# Side-chain changes in a minibinder against an Acinetobacter DUF3850 protein

The target was a DUF3850 domain-containing protein from Acinetobacter, with the sequence: MDLIEQLGGYERAKDGLHRLKLEKKDLLTCGDLIVVESEIDAALLEYRRQHNIFEVGDKVVVKDHPFWPEDYVILTVEQEHIGKWYMSAWRHATDAEIKAGKRLEVKSEN

The starting design was an 85-residue minibinder: QKEYSIDELMILMALVVVAVGKENKELYEKPSKAFDKWYEAPEKEKIKIGKELSKEFFQSMISSGIDEKLQKAAKKILEEILKLN

Computed backbone of the complex, before any changes:
Amino acid sequence: MDLIEQLGGYERAKDGLHRLKLEKKDLLTCGDLIVVESEIDAALLEYRRQHNIFEVGDKVVVKDHPFWPEDYVILTVEQEHIGKWYMSAWRHATDAEIKAGKRLEVKSEN
Amino acid sequence: QKEYSIDELMILMALVVVAVGKENKELYEKPSKAFDKWYEAPEKEKIKIGKELSKEFFQSMISSGIDEKLQKAAKKILEEILKLN
């Protein structure tokens, strides 16, 4: 059972993280479960990557862009992008792409 | 070779508009609104309007000295848009 499921789902985990930040706490306890803030952040991001969910602040790249040179720009999701018709052409940037500051060639694992 | 629809090409150009906004926010707002209106346009008008908006946007990129890599991408997309009937 992954961490997001253990915390009661994506929205509940987000809410838990939000409350930790407001209370300036580093730990969340849920029954016997003890979770550090950074672990919740990482789990939420991975959940968004797996489910193609985009939130303000997320790093994205253009997928399958035939005319962009290999040095593609990483974009940051802003509020005005949420719900736009062109979002279908985005995917989450990988950690390697974020470190490099640009789109990298991605091979299919399946 | 692959043929592109006006919808596919305008999605690509809209992403250039977003990328331009990262470099120069002032150049983003007008094209962004115009492209949203293009998305709502009648199907019969989409190619004509798409061509007009894409030419205007590309001209603004050139005049403002936007990054050469984005200009090159926009030029290639515009060339494909201009081939449509």

The site on the target comprised a loop rich in aromatic residues (His65, Phe67, Trp68, Tyr72), a helical region (Glu80, His81, Trp85, Tyr86, Ala89) and strand residues Val62, Leu75 and Trp90. Binder helix 1 lay across these, with helix 2 beside target Trp85 and helix 4 beside the aromatic loop.

All structures and binding outcomes below were predicted by computation, not measured. Every mutation was in the binder, and each mutant was compared with the baseline, the best design up to that point.

## Leucine 9 to aspartate, leucine 12 to valine

This mutant was predicted to bind more weakly. In helix 1, valine kept the contact of Leu12 with target His65 but exchanged target Phe67 for Trp68. Position 9 stayed marginal, and binder Lys22 lost a backbone hydrogen bond to target Ile74. Less hydrophobic cover for the aromatic loop may have been the cost.

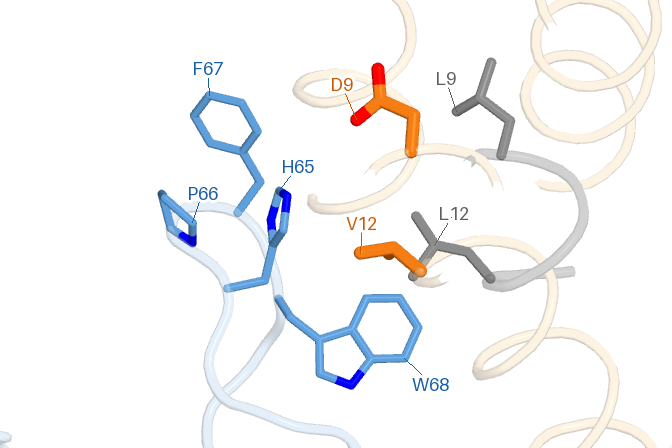
Leucine 12 to valine and leucine 9 to aspartate near target His65, Phe67 and Trp68, with old side chains gray, new ones orange and target residues blue. These views use one predicted model apiece and draw its polar contacts as dashes; the text goes by what most predictions agree on, which may be fewer bonds.

## Phenylalanine 35 to leucine, glutamate 80 to aspartate

Computed binding went down. Leucine still met target Trp85 from helix 2, but the shorter aspartate in helix 4 no longer reached target Phe67. Binder Leu15 also lost target Tyr86 and Trp90, suggesting that the disturbance spread to helix 1.

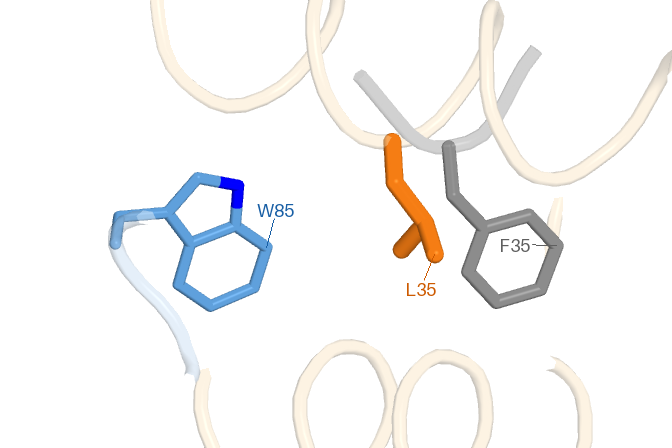
Phenylalanine 35 to leucine beside target Trp85.

## Alanine 14 to methionine, alanine 19 to tyrosine

These helix 1 mutations were predicted to boost binding, and both entered the baseline. Ala19 had touched only target Trp68; tyrosine added Tyr72, Val73 and Leu75, and hydrogen-bonded to the Val73 backbone. Methionine retained target Trp85 and Tyr86. The large ring probably filled space that alanine had left empty, although neither mutation was tested alone.

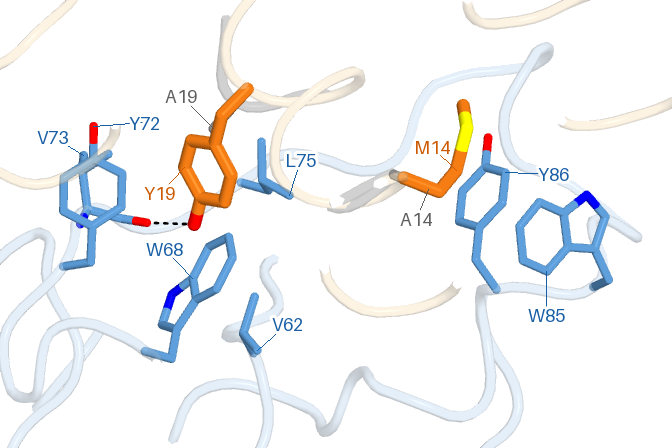
Alanine 19 to tyrosine and alanine 14 to methionine among target Trp68, Tyr72, Val73, Leu75, Trp85 and Tyr86.

## Isoleucine 11 to phenylalanine, tyrosine 39 to lysine, aspartate 67 to histidine

Predicted affinity was far lower. Phenylalanine reached beyond target Trp85 and Tyr86 to Ser88 and Ala89, and lysine stayed against Trp85, but binder Phe35 and Trp38 lost that tryptophan. In a binder loop, histidine gave up the hydrogen bond from Asp67 to target Tyr72. The wider reach of phenylalanine apparently did not offset these losses.

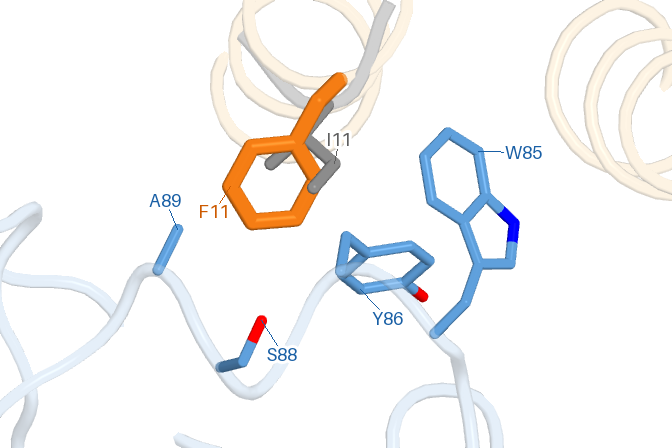
Isoleucine 11 to phenylalanine beside target Trp85, Tyr86, Ser88 and Ala89.

## Tyrosine 4 to threonine, leucine 9 to tyrosine, aspartate 36 to tryptophan

The mutant underperformed in silico by a wide margin. Asp36 in helix 2 had formed a salt bridge with target Lys84 and a hydrogen bond with Trp85; tryptophan offered only nonpolar contact with Trp85. Threonine lost the hold of Tyr4 on target His65 and Phe67, while position 9 kept Phe67. Either loss could have mattered.

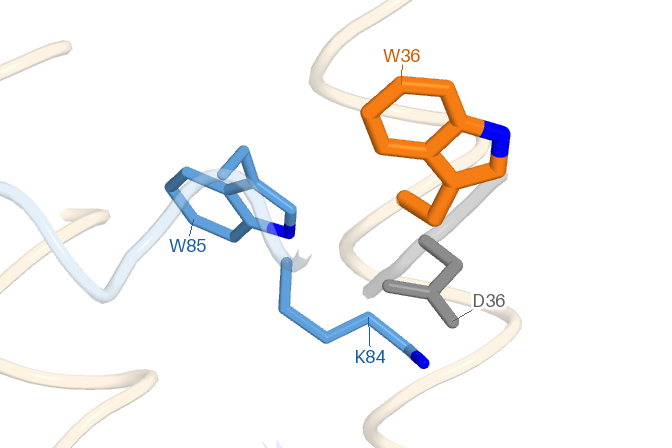
Aspartate 36 to tryptophan near target Lys84 and Trp85.

## Glutamate 8 to valine, glutamate 80 to proline

Together, these were predicted to diminish binding. Valine could not reproduce the hydrogen bond from binder Glu8 to target His65. Proline still touched target Phe67 but, lacking a backbone amide hydrogen, may have strained helix 4.

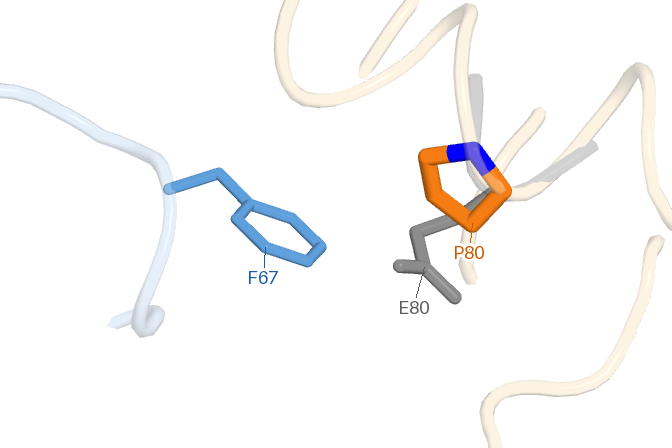
Glutamate 80 to proline beside target Phe67.

## Tyrosine 19 to valine, phenylalanine 35 to leucine, tryptophan 38 to phenylalanine

Computed binding went down sharply. Valine retained target Trp68 and Leu75 but lost Tyr72, Val73 and the backbone hydrogen bond. Both smaller helix 2 residues still contacted target Trp85, making the underfilled space at position 19 a plausible cause.

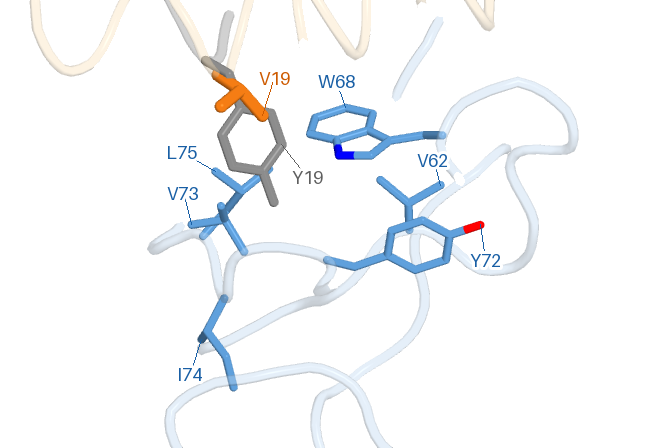
Tyrosine 19 to valine among target Trp68, Tyr72, Val73 and Leu75.

## Glutamate 8 to tyrosine, leucine 15 to phenylalanine, lysine 76 to leucine

Weaker binding was predicted for this combination. Phenylalanine added target Val61 and Leu75 to the contacts of Leu15, but binder Tyr19 lost its hydrogen bond, perhaps through crowding. Position 8 switched its hydrogen bond from target His65 to the Asp64 backbone, and Leu76 kept target Phe67.

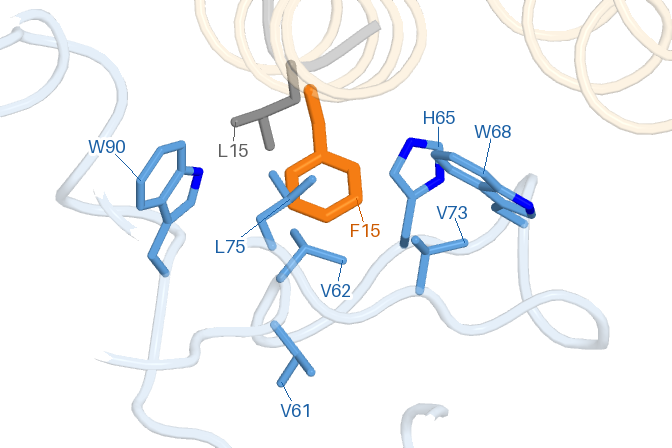
Leucine 15 to phenylalanine among target Val61, Val62, Trp68, Leu75 and Trp90.

## Methionine 14 to valine, valine 18 to methionine, tyrosine 28 to histidine

Predicted affinity was lower. Val14 kept target Trp85 and Tyr86, while Met18 exchanged target Leu75 for Trp90. In helix 2, histidine only grazed target Glu80, against which tyrosine had rested. These modest shifts did not single out a cause.

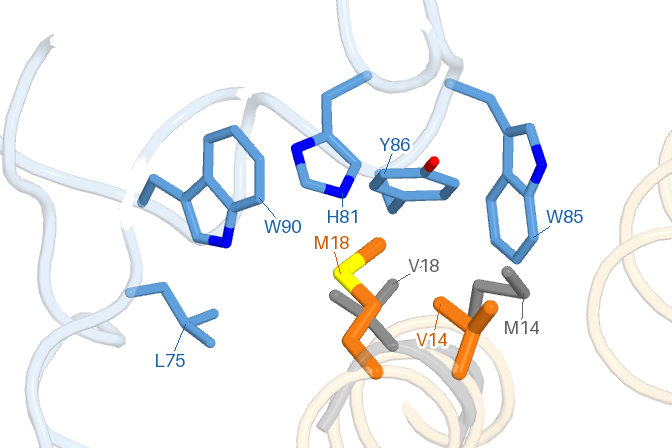
Valine 18 to methionine and methionine 14 to valine near target Leu75, His81, Trp85, Tyr86 and Trp90.

## Leucine 12 to isoleucine, phenylalanine 35 to leucine, aspartate 67 to serine

This mutant underperformed the baseline in silico. Isoleucine added target Trp68, but binder Tyr4 and Glu8 lost target His65, and Leu35 scarcely reached target Trp85. Serine preserved the hydrogen bond to target Tyr72 without the accompanying packing. Several small losses may have accumulated.

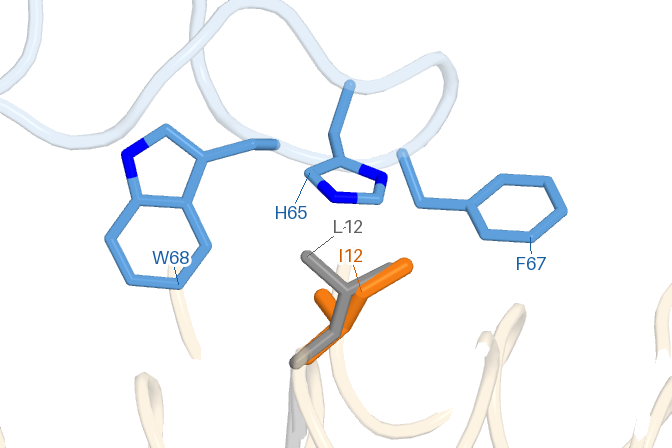
Leucine 12 to isoleucine near target His65, Phe67 and Trp68.

## Isoleucine 11 to threonine, tyrosine 39 to leucine, glutamate 80 to aspartate

Binding was predicted to weaken. All three positions kept their partners, so the contacts explained little. Binder Phe35 did lose target Trp85, and the smaller residues at 11 and 39 may have covered that ring less well.

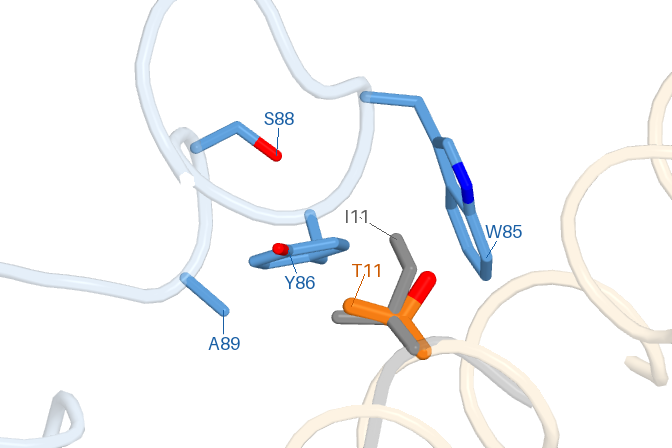
Isoleucine 11 to threonine beside target Trp85 and Tyr86.

## Leucine 15 to glutamine, valine 18 to isoleucine, lysine 25 to arginine

This mutant was predicted to bind more tightly, and all three mutations were carried forward. Glutamine kept target Val62 and Trp68, added Ala89, and hydrogen-bonded to Trp90 and the Tyr86 backbone. Its amide seemed to satisfy polar groups that leucine could not. Ile18 retained target Leu75, His81 and Tyr86. In helix 2, arginine formed a salt bridge with target Glu80, where the baseline's lysine had no stable partner. The individual contributions were not separated.

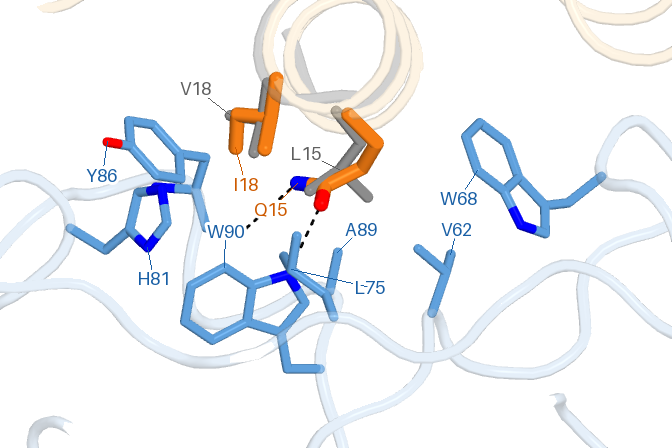
Leucine 15 to glutamine and valine 18 to isoleucine among target Val62, Trp68, Leu75, His81, Tyr86, Ala89 and Trp90.

## Arginine 25 to tyrosine, tyrosine 39 to valine, lysine 69 to phenylalanine

Computed binding fell. Two salt bridges disappeared, from binder Arg25 to target Glu80 and from Lys69, in binder helix 4, to target Asp71. Valine still touched target Trp85, though binder Trp38 no longer did. Neutral rings were probably poor replacements opposite acidic residues.

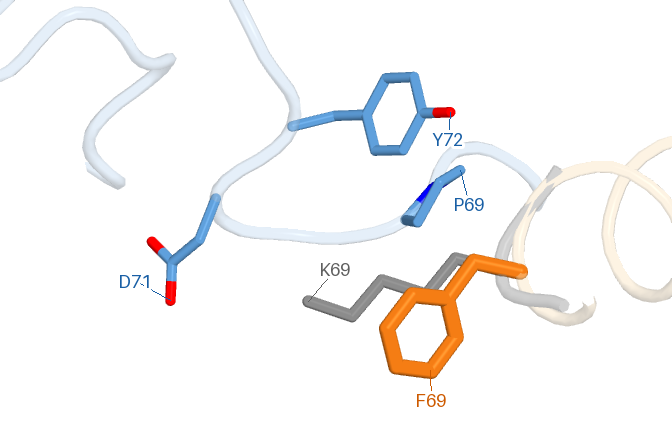
Lysine 69 to phenylalanine near target Pro69, Asp71 and Tyr72.

## Aspartate 67 to glutamate, glutamate 80 to aspartate

The pair was predicted to diminish binding greatly, despite conserving charge. Binder Glu67 lost target Tyr72 altogether, binder Asp80 hardly reached target Phe67, and binder Tyr19 lost its hydrogen bond. Side-chain length therefore appeared to matter at one or both positions.

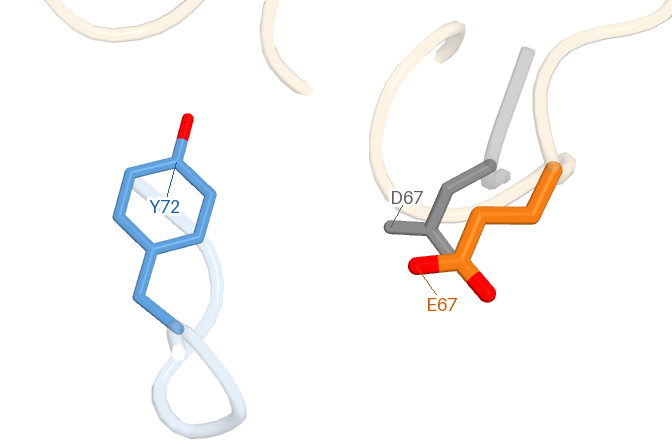
Aspartate 67 to glutamate near target Tyr72.

## Isoleucine 11 to leucine, arginine 25 to histidine, tryptophan 38 to valine

Predicted affinity was essentially unchanged, and the baseline was kept. Leucine retained target Trp85 and Ala89 and added Tyr86, while histidine replaced the salt bridge to target Glu80 with a hydrogen bond. Binder positions 35 and 38 lost target Trp85, so those contacts were either dispensable or compensated.

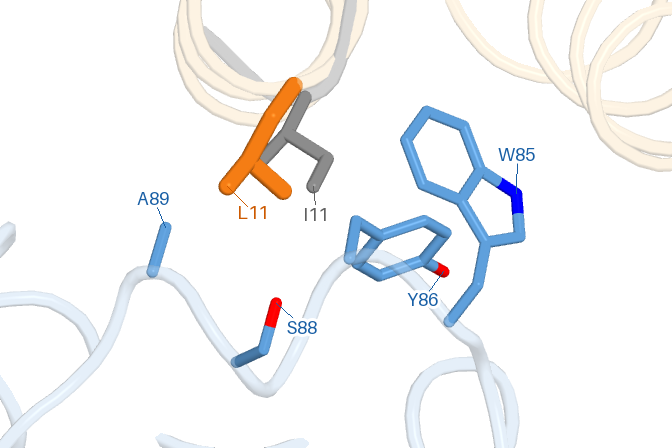
Isoleucine 11 to leucine beside target Trp85, Tyr86 and Ala89.

## Tyrosine 19 to leucine, lysine 76 to proline, glutamate 80 to phenylalanine

Much weaker binding was predicted. Leucine lost target Trp68, Tyr72 and the hydrogen bond to Val73. Proline lost target Phe67 and may have distorted helix 4, although binder Phe80 kept that contact. As with valine, a smaller residue at 19 seemed unable to replace tyrosine.

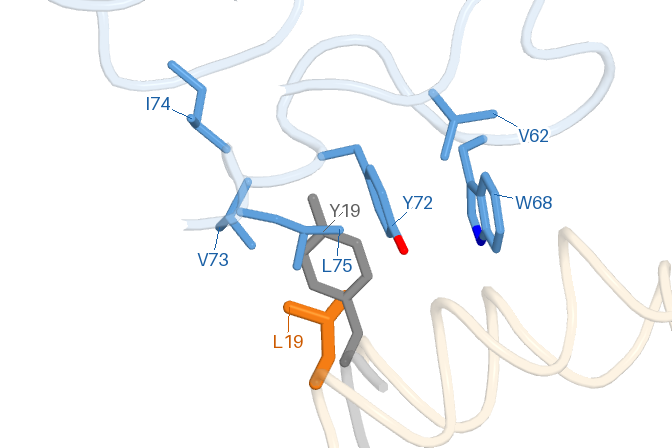
Tyrosine 19 to leucine among target Trp68, Tyr72, Val73 and Leu75.

## The final design and the preferences of the target

The best design carried Met14, Gln15, Ile18, Tyr19 and Arg25. It was predicted to bind far more tightly than the starting design, with a confidently modelled interface.

Its sequence was: QKEYSIDELMILMMQVVIYVGKENRELYEKPSKAFDKWYEAPEKEKIKIGKELSKEFFQSMISSGIDEKLQKAAKKILEEILKLN

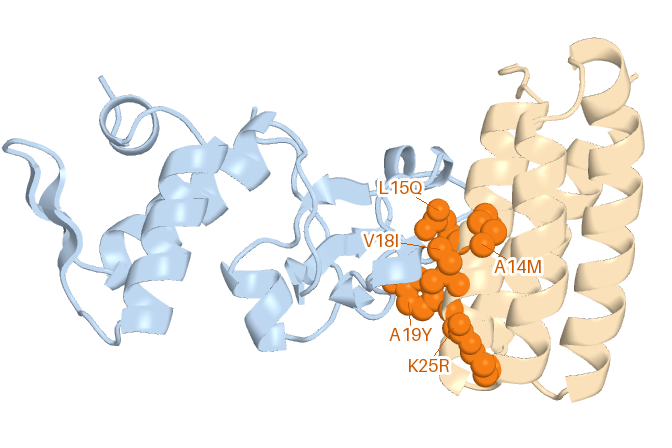
The final complex, with the target pale blue, the binder pale orange and side chains that differ from the start as orange spheres.

Because mutations came in groups, the preferences at single positions remained inferences. The predictions favored a helix 1 that combined packing with hydrogen bonds: tyrosine at 19 against target Trp68, Tyr72 and Val73, glutamine at 15 toward target Tyr86 and Trp90, and aliphatic side chains at 11, 12, 14 and 18. They also favored keeping binder Phe35 and Tyr39 against target Trp85, and binder Tyr4 and Glu80 against target Phe67.

Around this core, the favored designs paired binder Asp36 with target Lys84, Lys69 with target Asp71, Asp67 with target Tyr72, and Arg25, or possibly histidine, with target Glu80. The predictions disfavored mutants that shrank position 19, put phenylalanine at 11 or 15, placed proline in helix 4, replaced salt bridges with aromatic rings, or changed the length of the binder's acidic side chains at 67 and 80.